# Designing a minibinder against bS16, mutation by mutation

The target is small ribosomal subunit protein bS16 from Fusobacteriota; the stretch used here may be a single domain of it.

Target sequence: MIKLRLTRFGRKKVPFYRIAAMEVLTKRDGKPVAYVGTYNPLLAENNVVLNEEEILRFLSNGAQPTRTVKSLLEKAGVWAKFEDSKKK

Starting binder, 81 residues: GEEYYEYEFDLDDINESEVREIYRQLEAYAERYPGYAGRIYEVMEKVRRALERGDPDEFVFAWMAARTLMRVVEYEAEEAQ

Backbone model:
Amino acid sequence: MIKLRLTRFGRKKVPFYRIAAMEVLTKRDGKPVAYVGTYNPLLAENNVVLNEEEILRFLSNGAQPTRTVKSLLEKAGVWAKFEDSKKK
Amino acid sequence: GEEYYEYEFDLDDINESEVREIYRQLEAYAERYPGYAGRIYEVMEKVRRALERGDPDEFVFAWMAARTLMRVVEYEAEEAQ
């Protein structure tokens, strides 16, 4: 099972978060299957970048976002697109 | 460059106690780094608002903003030395 979760990027440089698709059995520092977005909480605009096609593909295959990632998808309208895709 | 991520953390577990703690840390940062006080106060307001509303999603987003700002301040202050 794949989860979509935020991972913190680096201690050395400007920190921000990445949205990673990870196998649920992968250790916390294990390699994700893919990175599908970024989130920078300090930016007023363009603070989230989402690969919508990949995210929708993971979701359609049963990937489960964490609560926080789902909130980002809802705010960006991607969750609504996912719900619409289930209608056909 | 090699991609890496800092300690992966389950952000869904951020609760009110952790948000109150990071608020106190922001207060200390504003005193320690007065050149950044304005930016720090803006994030402190976001944290205060989240605490007032009690919304778990706002807890997480406020915490992320606070933690990220503190790392930016540390990095920039050290580079200026």

Every structure and every verdict on binding below is computed from predicted models; nothing has been measured.

## p.Val60Ser

This mutation sits on helix 3 of the binder and swaps a greasy side chain for a small hydroxyl-bearing one. The mutant is predicted to bind more tightly than the starting design, so it becomes the working design. Val60 lies against the target's Thr68. Ser60 makes only light contact with the target's Arg67 and Thr68, while nearby Asp12 of the binder gains contact with target Thr66 and the backbone of binder Pro56 hydrogen-bonds to target Arg67. A likely reason is polarity: a small polar side chain should sit more comfortably than valine beside an arginine and a threonine.

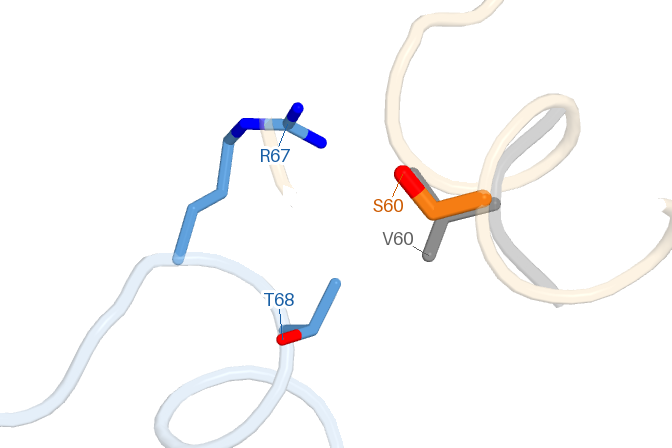
Close-up of p.Val60Ser with the target's Arg67 and Thr68; the old side chain is gray, the new one orange and the target's residues blue. Dashes in these pictures mark polar contacts in a single prediction; some don't hold up in repeat predictions, and the text doesn't count them.

## p.Ser60Val, p.Ala62Val and p.Met64Leu

All three mutations are on helix 3, and the first restores the original valine. Predicted binding is reduced, and the working design stays as it was. Val60 again lies against target Thr68, and the hydrogen bond from the Pro56 backbone to target Arg67 disappears. Residue 62 has no lasting contact with the target in either form. Met64 reaches target Leu6, Tyr17, Tyr39 and Pro41; Leu64 keeps the last three and gives up Leu6. Leucine's different shape may fill this greasy patch less completely, but the loss cannot be assigned to one mutation.

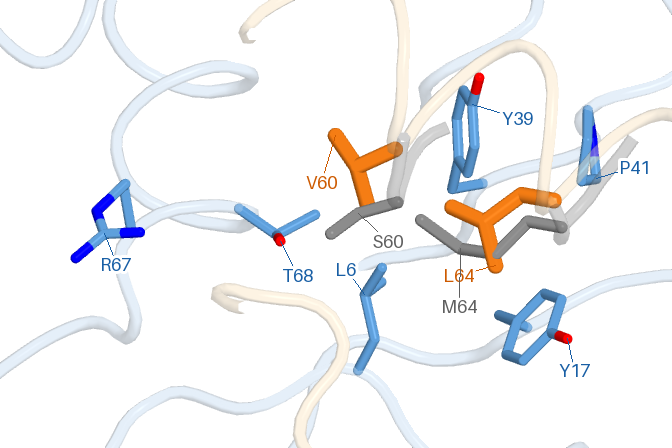
Close-up of p.Met64Leu and p.Ser60Val, with the target's Leu6, Tyr17, Tyr39, Pro41, Arg67 and Thr68.

## p.Phe61Leu

Here a single helix 3 residue changes from an aromatic side chain to a smaller aliphatic one. The mutation is predicted to be severely harmful, and it is not kept. Phe61 nestles among the target's Tyr39, Thr68, Ser71 and Leu72. Leu61 holds on to Tyr39 and Leu72, adds Lys75, and loses Thr68 and Ser71. Neighbouring Asp57 and Ser60 pick up contacts with Ser71 and Thr68, which evidently does not compensate in the prediction. Since this is the only change, the large loss belongs to it, probably because leucine lacks the size and the aromatic ring to fill the same space.

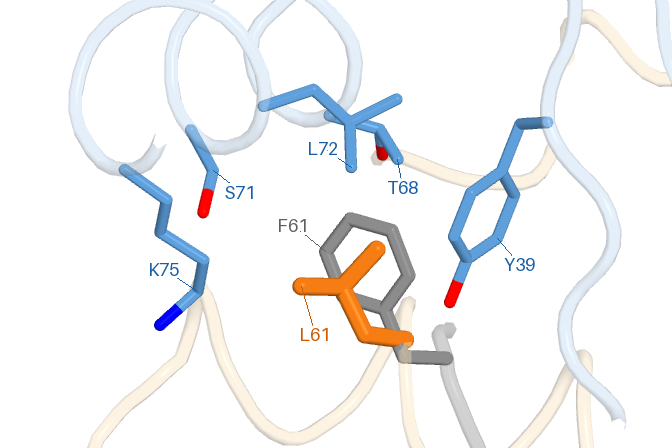
Close-up of p.Phe61Leu with the target's Tyr39, Thr68, Ser71, Leu72 and Lys75.

## p.Phe9Trp and p.Leu69Val

One mutation enlarges an aromatic residue in the binder's N-terminal loop; the other trims an aliphatic residue on helix 3. Predicted binding is essentially unchanged, and the working design is retained. Phe9 only grazes target Arg5, whereas Trp9 rests against both Arg5 and Arg28. Val69 keeps the contact that Leu69 makes with target Leu42. The binder's Glu3 also gains a salt bridge with target Arg11. The larger ring finds more surface, yet the extra contacts bring no visible predicted benefit; the contacts do not explain why.

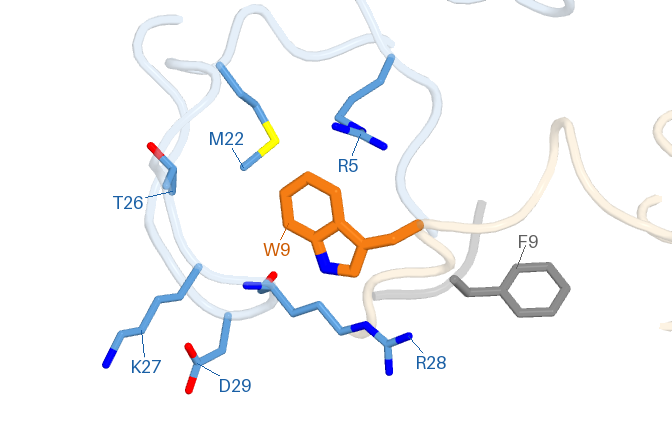
Close-up of p.Phe9Trp with the target's Arg5, Met22, Thr26, Lys27, Arg28 and Asp29.

## p.Glu3Tyr, p.Leu11Pro and p.Ala65Met

Two of these mutations are in the N-terminal loop and the third is on helix 3. Together they are predicted to boost binding, and the mutant becomes the working design. Glu3 forms a salt bridge with target Arg18; Tyr3 gives that up for light contact with Arg18, Lys31 and Tyr35. Leu11 touches target Leu6 and Tyr17, while Pro11 touches Leu6 and Thr68. Ala65 merely brushes Pro41 and Leu42, but Met65 lies firmly against Pro41, as expected of a longer nonpolar side chain. Binder Phe9 also settles against target Tyr17, and its backbone hydrogen-bonds to Arg5. The gain belongs to the set, not to any one member.

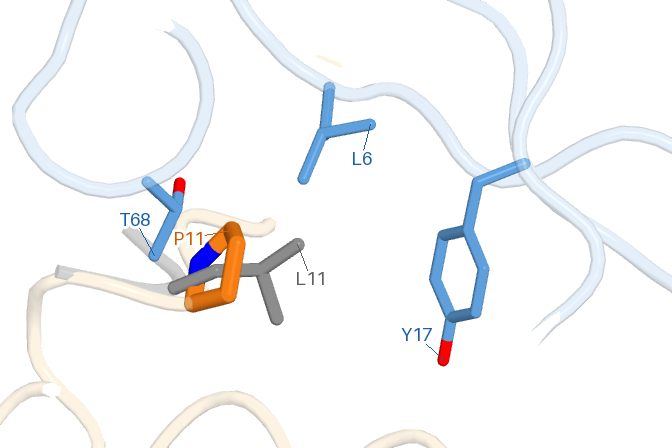
Close-up of p.Leu11Pro with the target's Leu6, Tyr17 and Thr68.

## p.Phe61Leu, p.Met64Leu and p.Thr68Ser

This mutant changes three helix 3 residues that face the target. It is predicted to bind far more weakly, and the working design stands. Before the change, Phe61 sits among target Tyr39, Thr68, Ser71 and Leu72, Met64 covers Leu6, Tyr17 and Tyr39, and the binder's Thr68 meets Pro41 and Leu42. Afterwards the model is too uncertain to say what the new side chains touch. The loss of the ring at position 61 is enough to account for a large drop, since p.Phe61Leu alone gives one; what the other two contribute remains hidden.

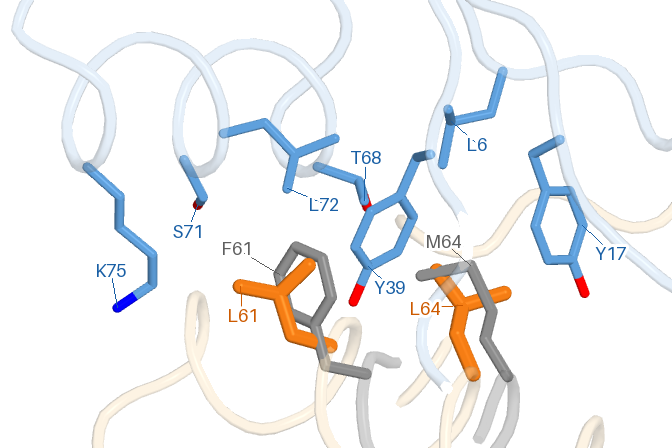
Close-up of p.Phe61Leu and p.Met64Leu, with the target's Leu6, Tyr17, Tyr39, Thr68, Ser71, Leu72 and Lys75.

## p.Glu6Lys and p.Thr68Ser

The first mutation reverses a charge in the N-terminal loop; the second removes a methyl group on helix 3. The pair is predicted to be helpful, and this mutant is now the working design. Glu6 contacts target Thr7 and Arg8 and its side chain hydrogen-bonds to the Arg8 backbone, whereas Lys6 only skims Arg28. The binder's Thr68 rests on target Pro41 and Leu42; Ser68 keeps Leu42 and its side chain hydrogen-bonds to the backbone of Pro15. The binder also shifts on the target. The new hydrogen bond may help, since serine keeps a polar hydroxyl in a smaller side chain. Charge does not explain a gain from lysine near arginine, and the two effects are not separated.

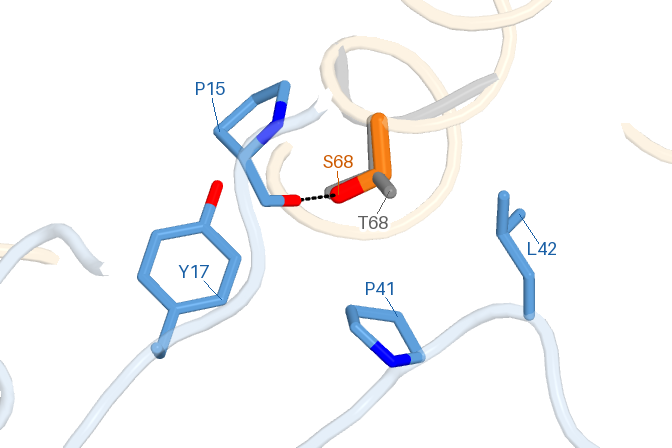
Close-up of p.Thr68Ser with the target's Pro15, Tyr17, Pro41 and Leu42.

## p.Tyr5Met, p.Phe9Gln and p.Phe61His

Three aromatic residues change, two in the N-terminal loop and one on helix 3. The mutant is predicted to bind far more weakly and is set aside. Met5 gains contact with target Arg8, where Tyr5 only grazes Thr26. Phe9 lies against Arg8 and Tyr17, with a backbone hydrogen bond to Arg5; Gln9 has no lasting contact. His61 hydrogen-bonds to Tyr39 and rests on it, but loses Thr68, Ser71 and Leu72. The binder shifts as well. Histidine is smaller and more polar than phenylalanine, so it probably fills the space at position 61 poorly, though the three changes are not separated.

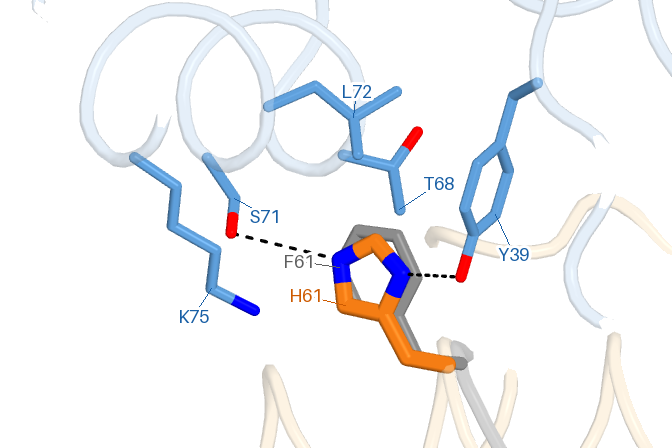
Close-up of p.Phe61His with the target's Tyr39, Thr68, Ser71, Leu72 and Lys75.

## p.Glu42Pro, p.Met65Ala and p.Arg71Met

One mutation is on helix 2, away from the target, and two are on helix 3. Predicted binding is reduced, so the working design does not change. Residue 42 has no lasting target contact before or after. Met65 rests on target Pro41, while Ala65 only brushes Pro41 and Leu42, in keeping with its shorter side chain. Arg71 touches Pro15; Met71 touches Pro15 and also Arg8. The binder shifts, and its Tyr7 loses target Arg5. With three changes at once, the cause stays open.

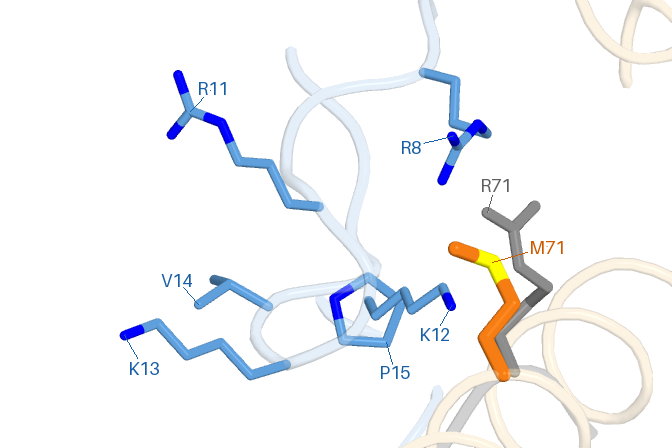
Close-up of p.Arg71Met with the target's Arg8, Arg11, Lys12, Lys13, Val14 and Pro15.

## p.Asp12Ser, p.Met64Ile and p.Glu78Asp

The first mutation removes an acid from the N-terminal loop; the other two are conservative changes on helix 3. This mutant suffers a large predicted loss and is not kept. Asp12 contacts target Thr66 and Arg67, and its side chain hydrogen-bonds to Thr68 and to the backbone of Arg67 and Thr68. Ser12 retains the backbone-directed bonds but loses Thr66 and the bond to the Thr68 side chain. Ile64 trades target Leu6 for Pro41, and residue 78 touches nothing lastingly in either form. Losing a negative charge beside Arg67 is a plausible contributor, though not an isolated one.

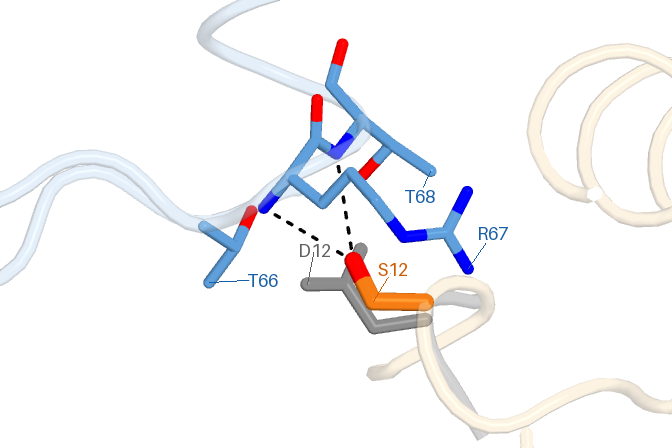
Close-up of p.Asp12Ser with the target's Thr66, Arg67 and Thr68.

## p.Arg71Met

This mutant tests the helix 3 arginine by itself. The mutation is predicted to be harmful, and the working design holds. Arg71 rests on target Pro15. Met71 touches Pro15, Arg8 and Arg11, so its own contacts increase and do not explain the loss. The binder shifts, Tyr7 leaves target Arg5, and Ser68 no longer hydrogen-bonds to the Pro15 backbone. Methionine lacks arginine's charge and polarity, which may matter for how the helix settles, but that is only an inference.

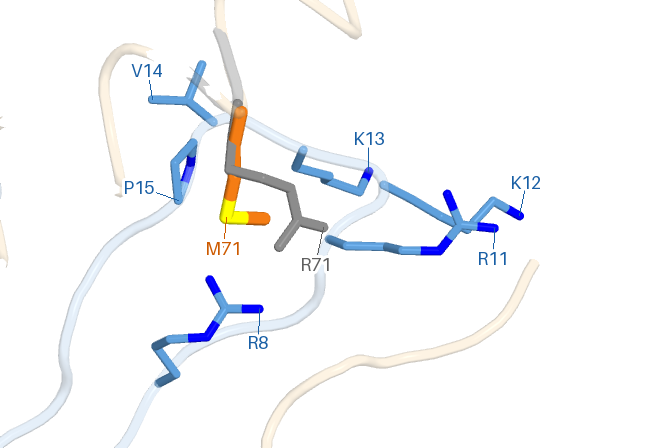
Close-up of p.Arg71Met with the target's Arg8, Arg11, Lys12, Lys13, Val14 and Pro15.

## p.Tyr3Glu, p.Val19Ala and p.Asp57Thr

These mutations fall in the N-terminal loop, on helix 1 and on helix 3. Together they are predicted to diminish binding, and none is carried forward. Tyr3 rests on target Lys27, while Glu3 finds no lasting partner. Residue 19 has none in either form. Asp57 makes a salt bridge with target Arg67 and a hydrogen bond to Ser71; Thr57 only grazes both. An uncharged threonine cannot replace that salt bridge, a reasonable but unisolated explanation. The binder shifts too, and Met65 loses target Pro41.

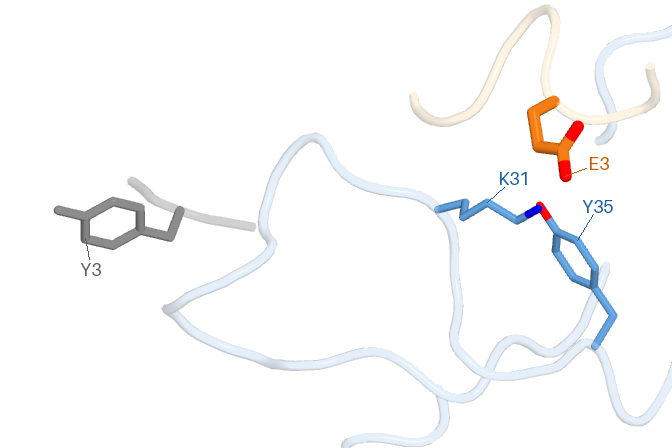
Close-up of p.Tyr3Glu with the target's Lys31 and Tyr35, the old binder laid onto the new pose.

## p.Tyr3His, p.Asp12His and p.Ser60Asn

Two loop residues become histidine, and the helix 3 serine becomes the larger asparagine. The mutant is predicted to bind far more weakly; the working design remains in place. In that design, Tyr3 rests on target Lys27, Asp12 is bonded to Arg67 and Thr68, and Ser60 hydrogen-bonds to Arg67. The mutant's model is not reliable enough to read new contacts. Histidine lacks aspartate's negative charge, which may be costly beside Arg67, but the three mutations cannot be told apart.

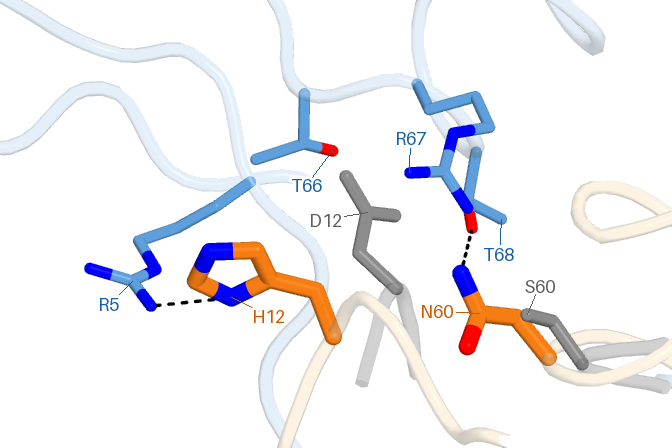
Close-up of p.Asp12His and p.Ser60Asn, with the target's Arg5, Thr66, Arg67 and Thr68.

## p.Lys6Pro

A charged residue in the N-terminal loop gives way to proline. The mutation is predicted to be harmless, and with no gain to show it is not adopted. Lys6 only skims target Arg28. Pro6 lies against Met22, and its backbone hydrogen-bonds to Arg5; binder Tyr4 also reaches Met22. In exchange, Tyr7 loses target Arg5 and Arg71 loses Pro15. The gains and losses may offset each other, and the lysine's charge appears unnecessary here.

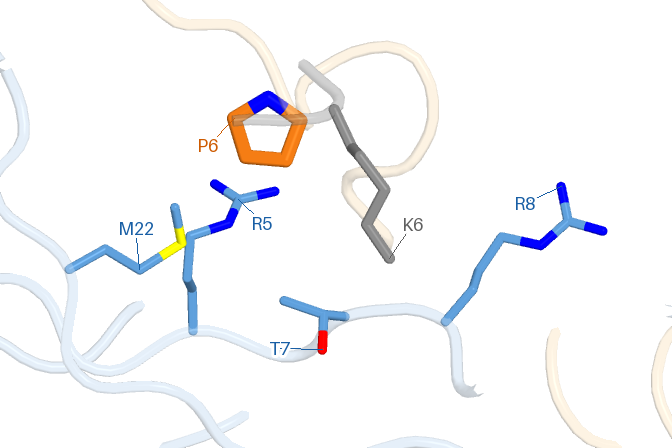
Close-up of p.Lys6Pro with the target's Arg5, Thr7, Arg8 and Met22.

## p.Met65Ala and p.Arg71Met

Both mutations are on helix 3, one shortening a nonpolar side chain and one removing a charge. Predicted binding is reduced, and the working design is kept. Ala65 only brushes target Pro41 and Leu42, where Met65 rests on Pro41; Met64 now contacts Pro41 instead. Met71 touches Arg8 and Pro15. The binder shifts, and Ser68 loses its hydrogen bond to the Pro15 backbone. Because p.Arg71Met alone is already harmful in the prediction, this result does not show that Met65 matters.

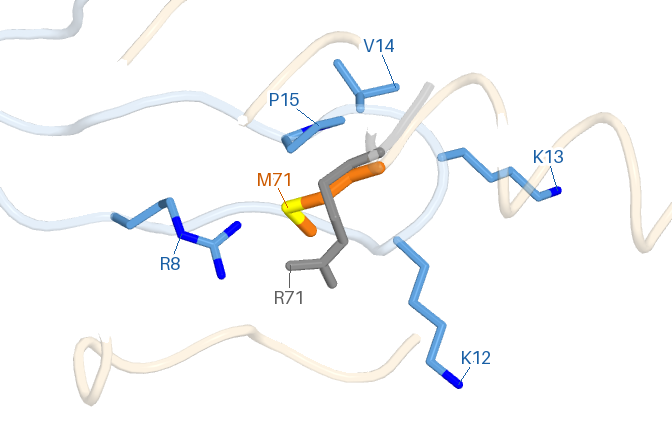
Close-up of p.Arg71Met with the target's Arg8, Lys12, Lys13, Val14 and Pro15.

## p.Ala30Val and p.Arg71Met

The helix 1 mutation adds a little bulk away from the target, alongside the helix 3 change from arginine to methionine. The result is a predicted loss, so neither mutation is retained. Residue 30 has no lasting target contact in either form. Met71 rests on Pro15, just as Arg71 does, so that contact cannot explain the drop. The binder shifts, Ser68 again loses the Pro15 backbone, and Asp57 loses its hydrogen bond to target Ser71, even as Asp12 gains a salt bridge with Arg67. The removal of arginine's charge is a sufficient suspect, and Val30 does not rescue it.

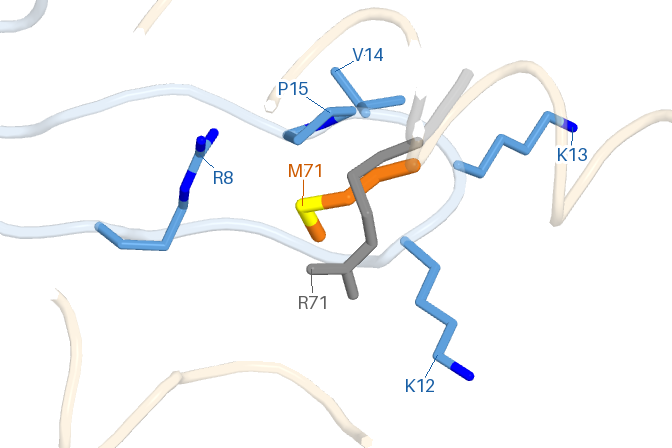
Close-up of p.Arg71Met with the target's Arg8, Lys12, Lys13, Val14 and Pro15.

## p.Tyr3Glu, p.Tyr7Asp and p.Arg71Ile

Two loop tyrosines become acids, and the helix 3 arginine becomes isoleucine. This mutant is predicted to bind more weakly, leaving the working design untouched. Glu3 forms a salt bridge with target Arg18, and Asp7 sits against Arg8 where Tyr7 sits against Arg5. Ile71 keeps Pro15. The binder shifts, Pro11 exchanges target Leu6 for Tyr17, and Ser68 loses the Pro15 backbone. New acids near arginines look favorable on charge alone, yet they do not offset the other changes in the prediction.

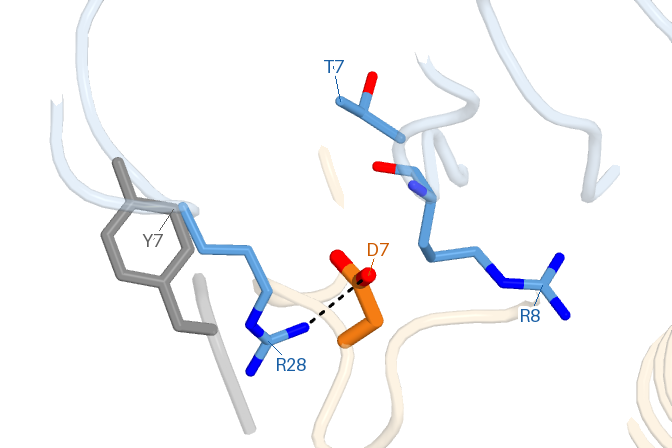
Close-up of p.Tyr7Asp with the target's Thr7, Arg8 and Arg28, the old binder laid onto the new pose.

## p.Tyr4His and p.Pro11Met

Both mutations are in the N-terminal loop. They bring a large predicted loss, and the working design stays. Tyr4 only grazes target Thr26 and Arg28, while His4 rests on Asp29. Pro11 touches Leu6; Met11 touches Tyr17 and Thr68 instead. On helix 3, the hydrogen bonds from the Pro56 backbone and Ser60 to target Arg67 vanish, as does the one from Asp57 to Ser71. Methionine's greater bulk may disturb this neighbourhood, but the two mutations are not separated.

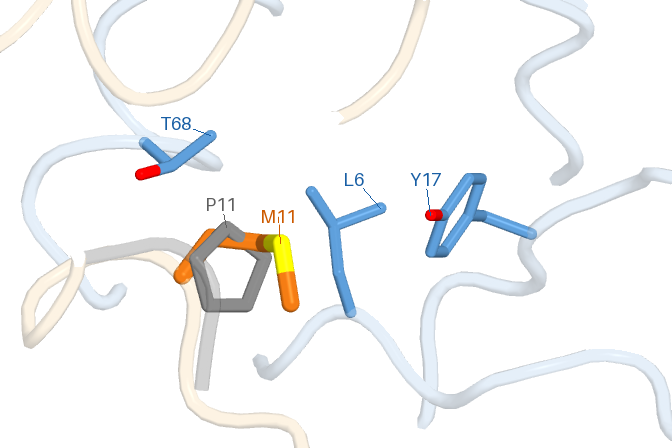
Close-up of p.Pro11Met with the target's Leu6, Tyr17 and Thr68.

## The design that comes out ahead

The overall best is the mutant that introduces p.Glu6Lys and p.Thr68Ser, on top of p.Val60Ser, p.Glu3Tyr, p.Leu11Pro and p.Ala65Met. Its predicted binding is greatly improved over the starting design.

Final binder: GEYYYKYEFDPDDINESEVREIYRQLEAYAERYPGYAGRIYEVMEKVRRALERGDPDEFSFAWMMARSLMRVVEYEAEEAQ

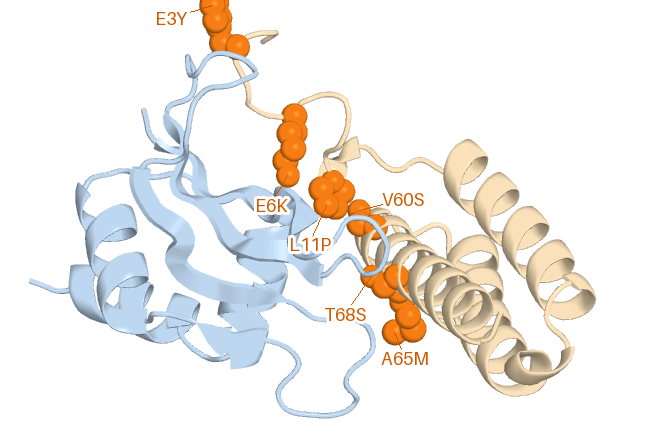
The whole final complex, with the target pale blue, the binder pale orange and the side chains that differ from the start shown as orange spheres.

## What this target wants from a binder

The predictions favor a large, nonpolar aromatic at position 61, among target Tyr39, Thr68, Ser71 and Leu72. This is the firmest lesson: leucine alone is severely harmful, and histidine fails in company. Nearby, Met64 covers Leu6, Tyr17 and Tyr39; leucine and isoleucine appear only in losing groups, so its own importance is unproven.

Around target Arg67, the predictions favor acids at positions 12 and 57 and a small polar residue at 60. Serine beats valine at 60 by itself. The case for the acids is suggestive, because their replacements always come with other mutations.

Arg71 is worth keeping, even though the target surface is rich in positive charge: methionine alone is harmful, for reasons the contacts leave unclear. Ser68, Met65, Pro11 and Tyr3 all arrive in helpful sets, so their separate shares are unknown. Position 6 is tolerant, with lysine and proline equivalent. Position 9 accepts phenylalanine or tryptophan, while glutamine appears only in a losing group.

What to avoid, then, is shrinking or polarizing residue 61, neutralizing Arg71, and, more tentatively, removing the acids that face Arg67. Nor should contacts simply be counted: several mutants gain them and are still predicted to bind no better, or worse.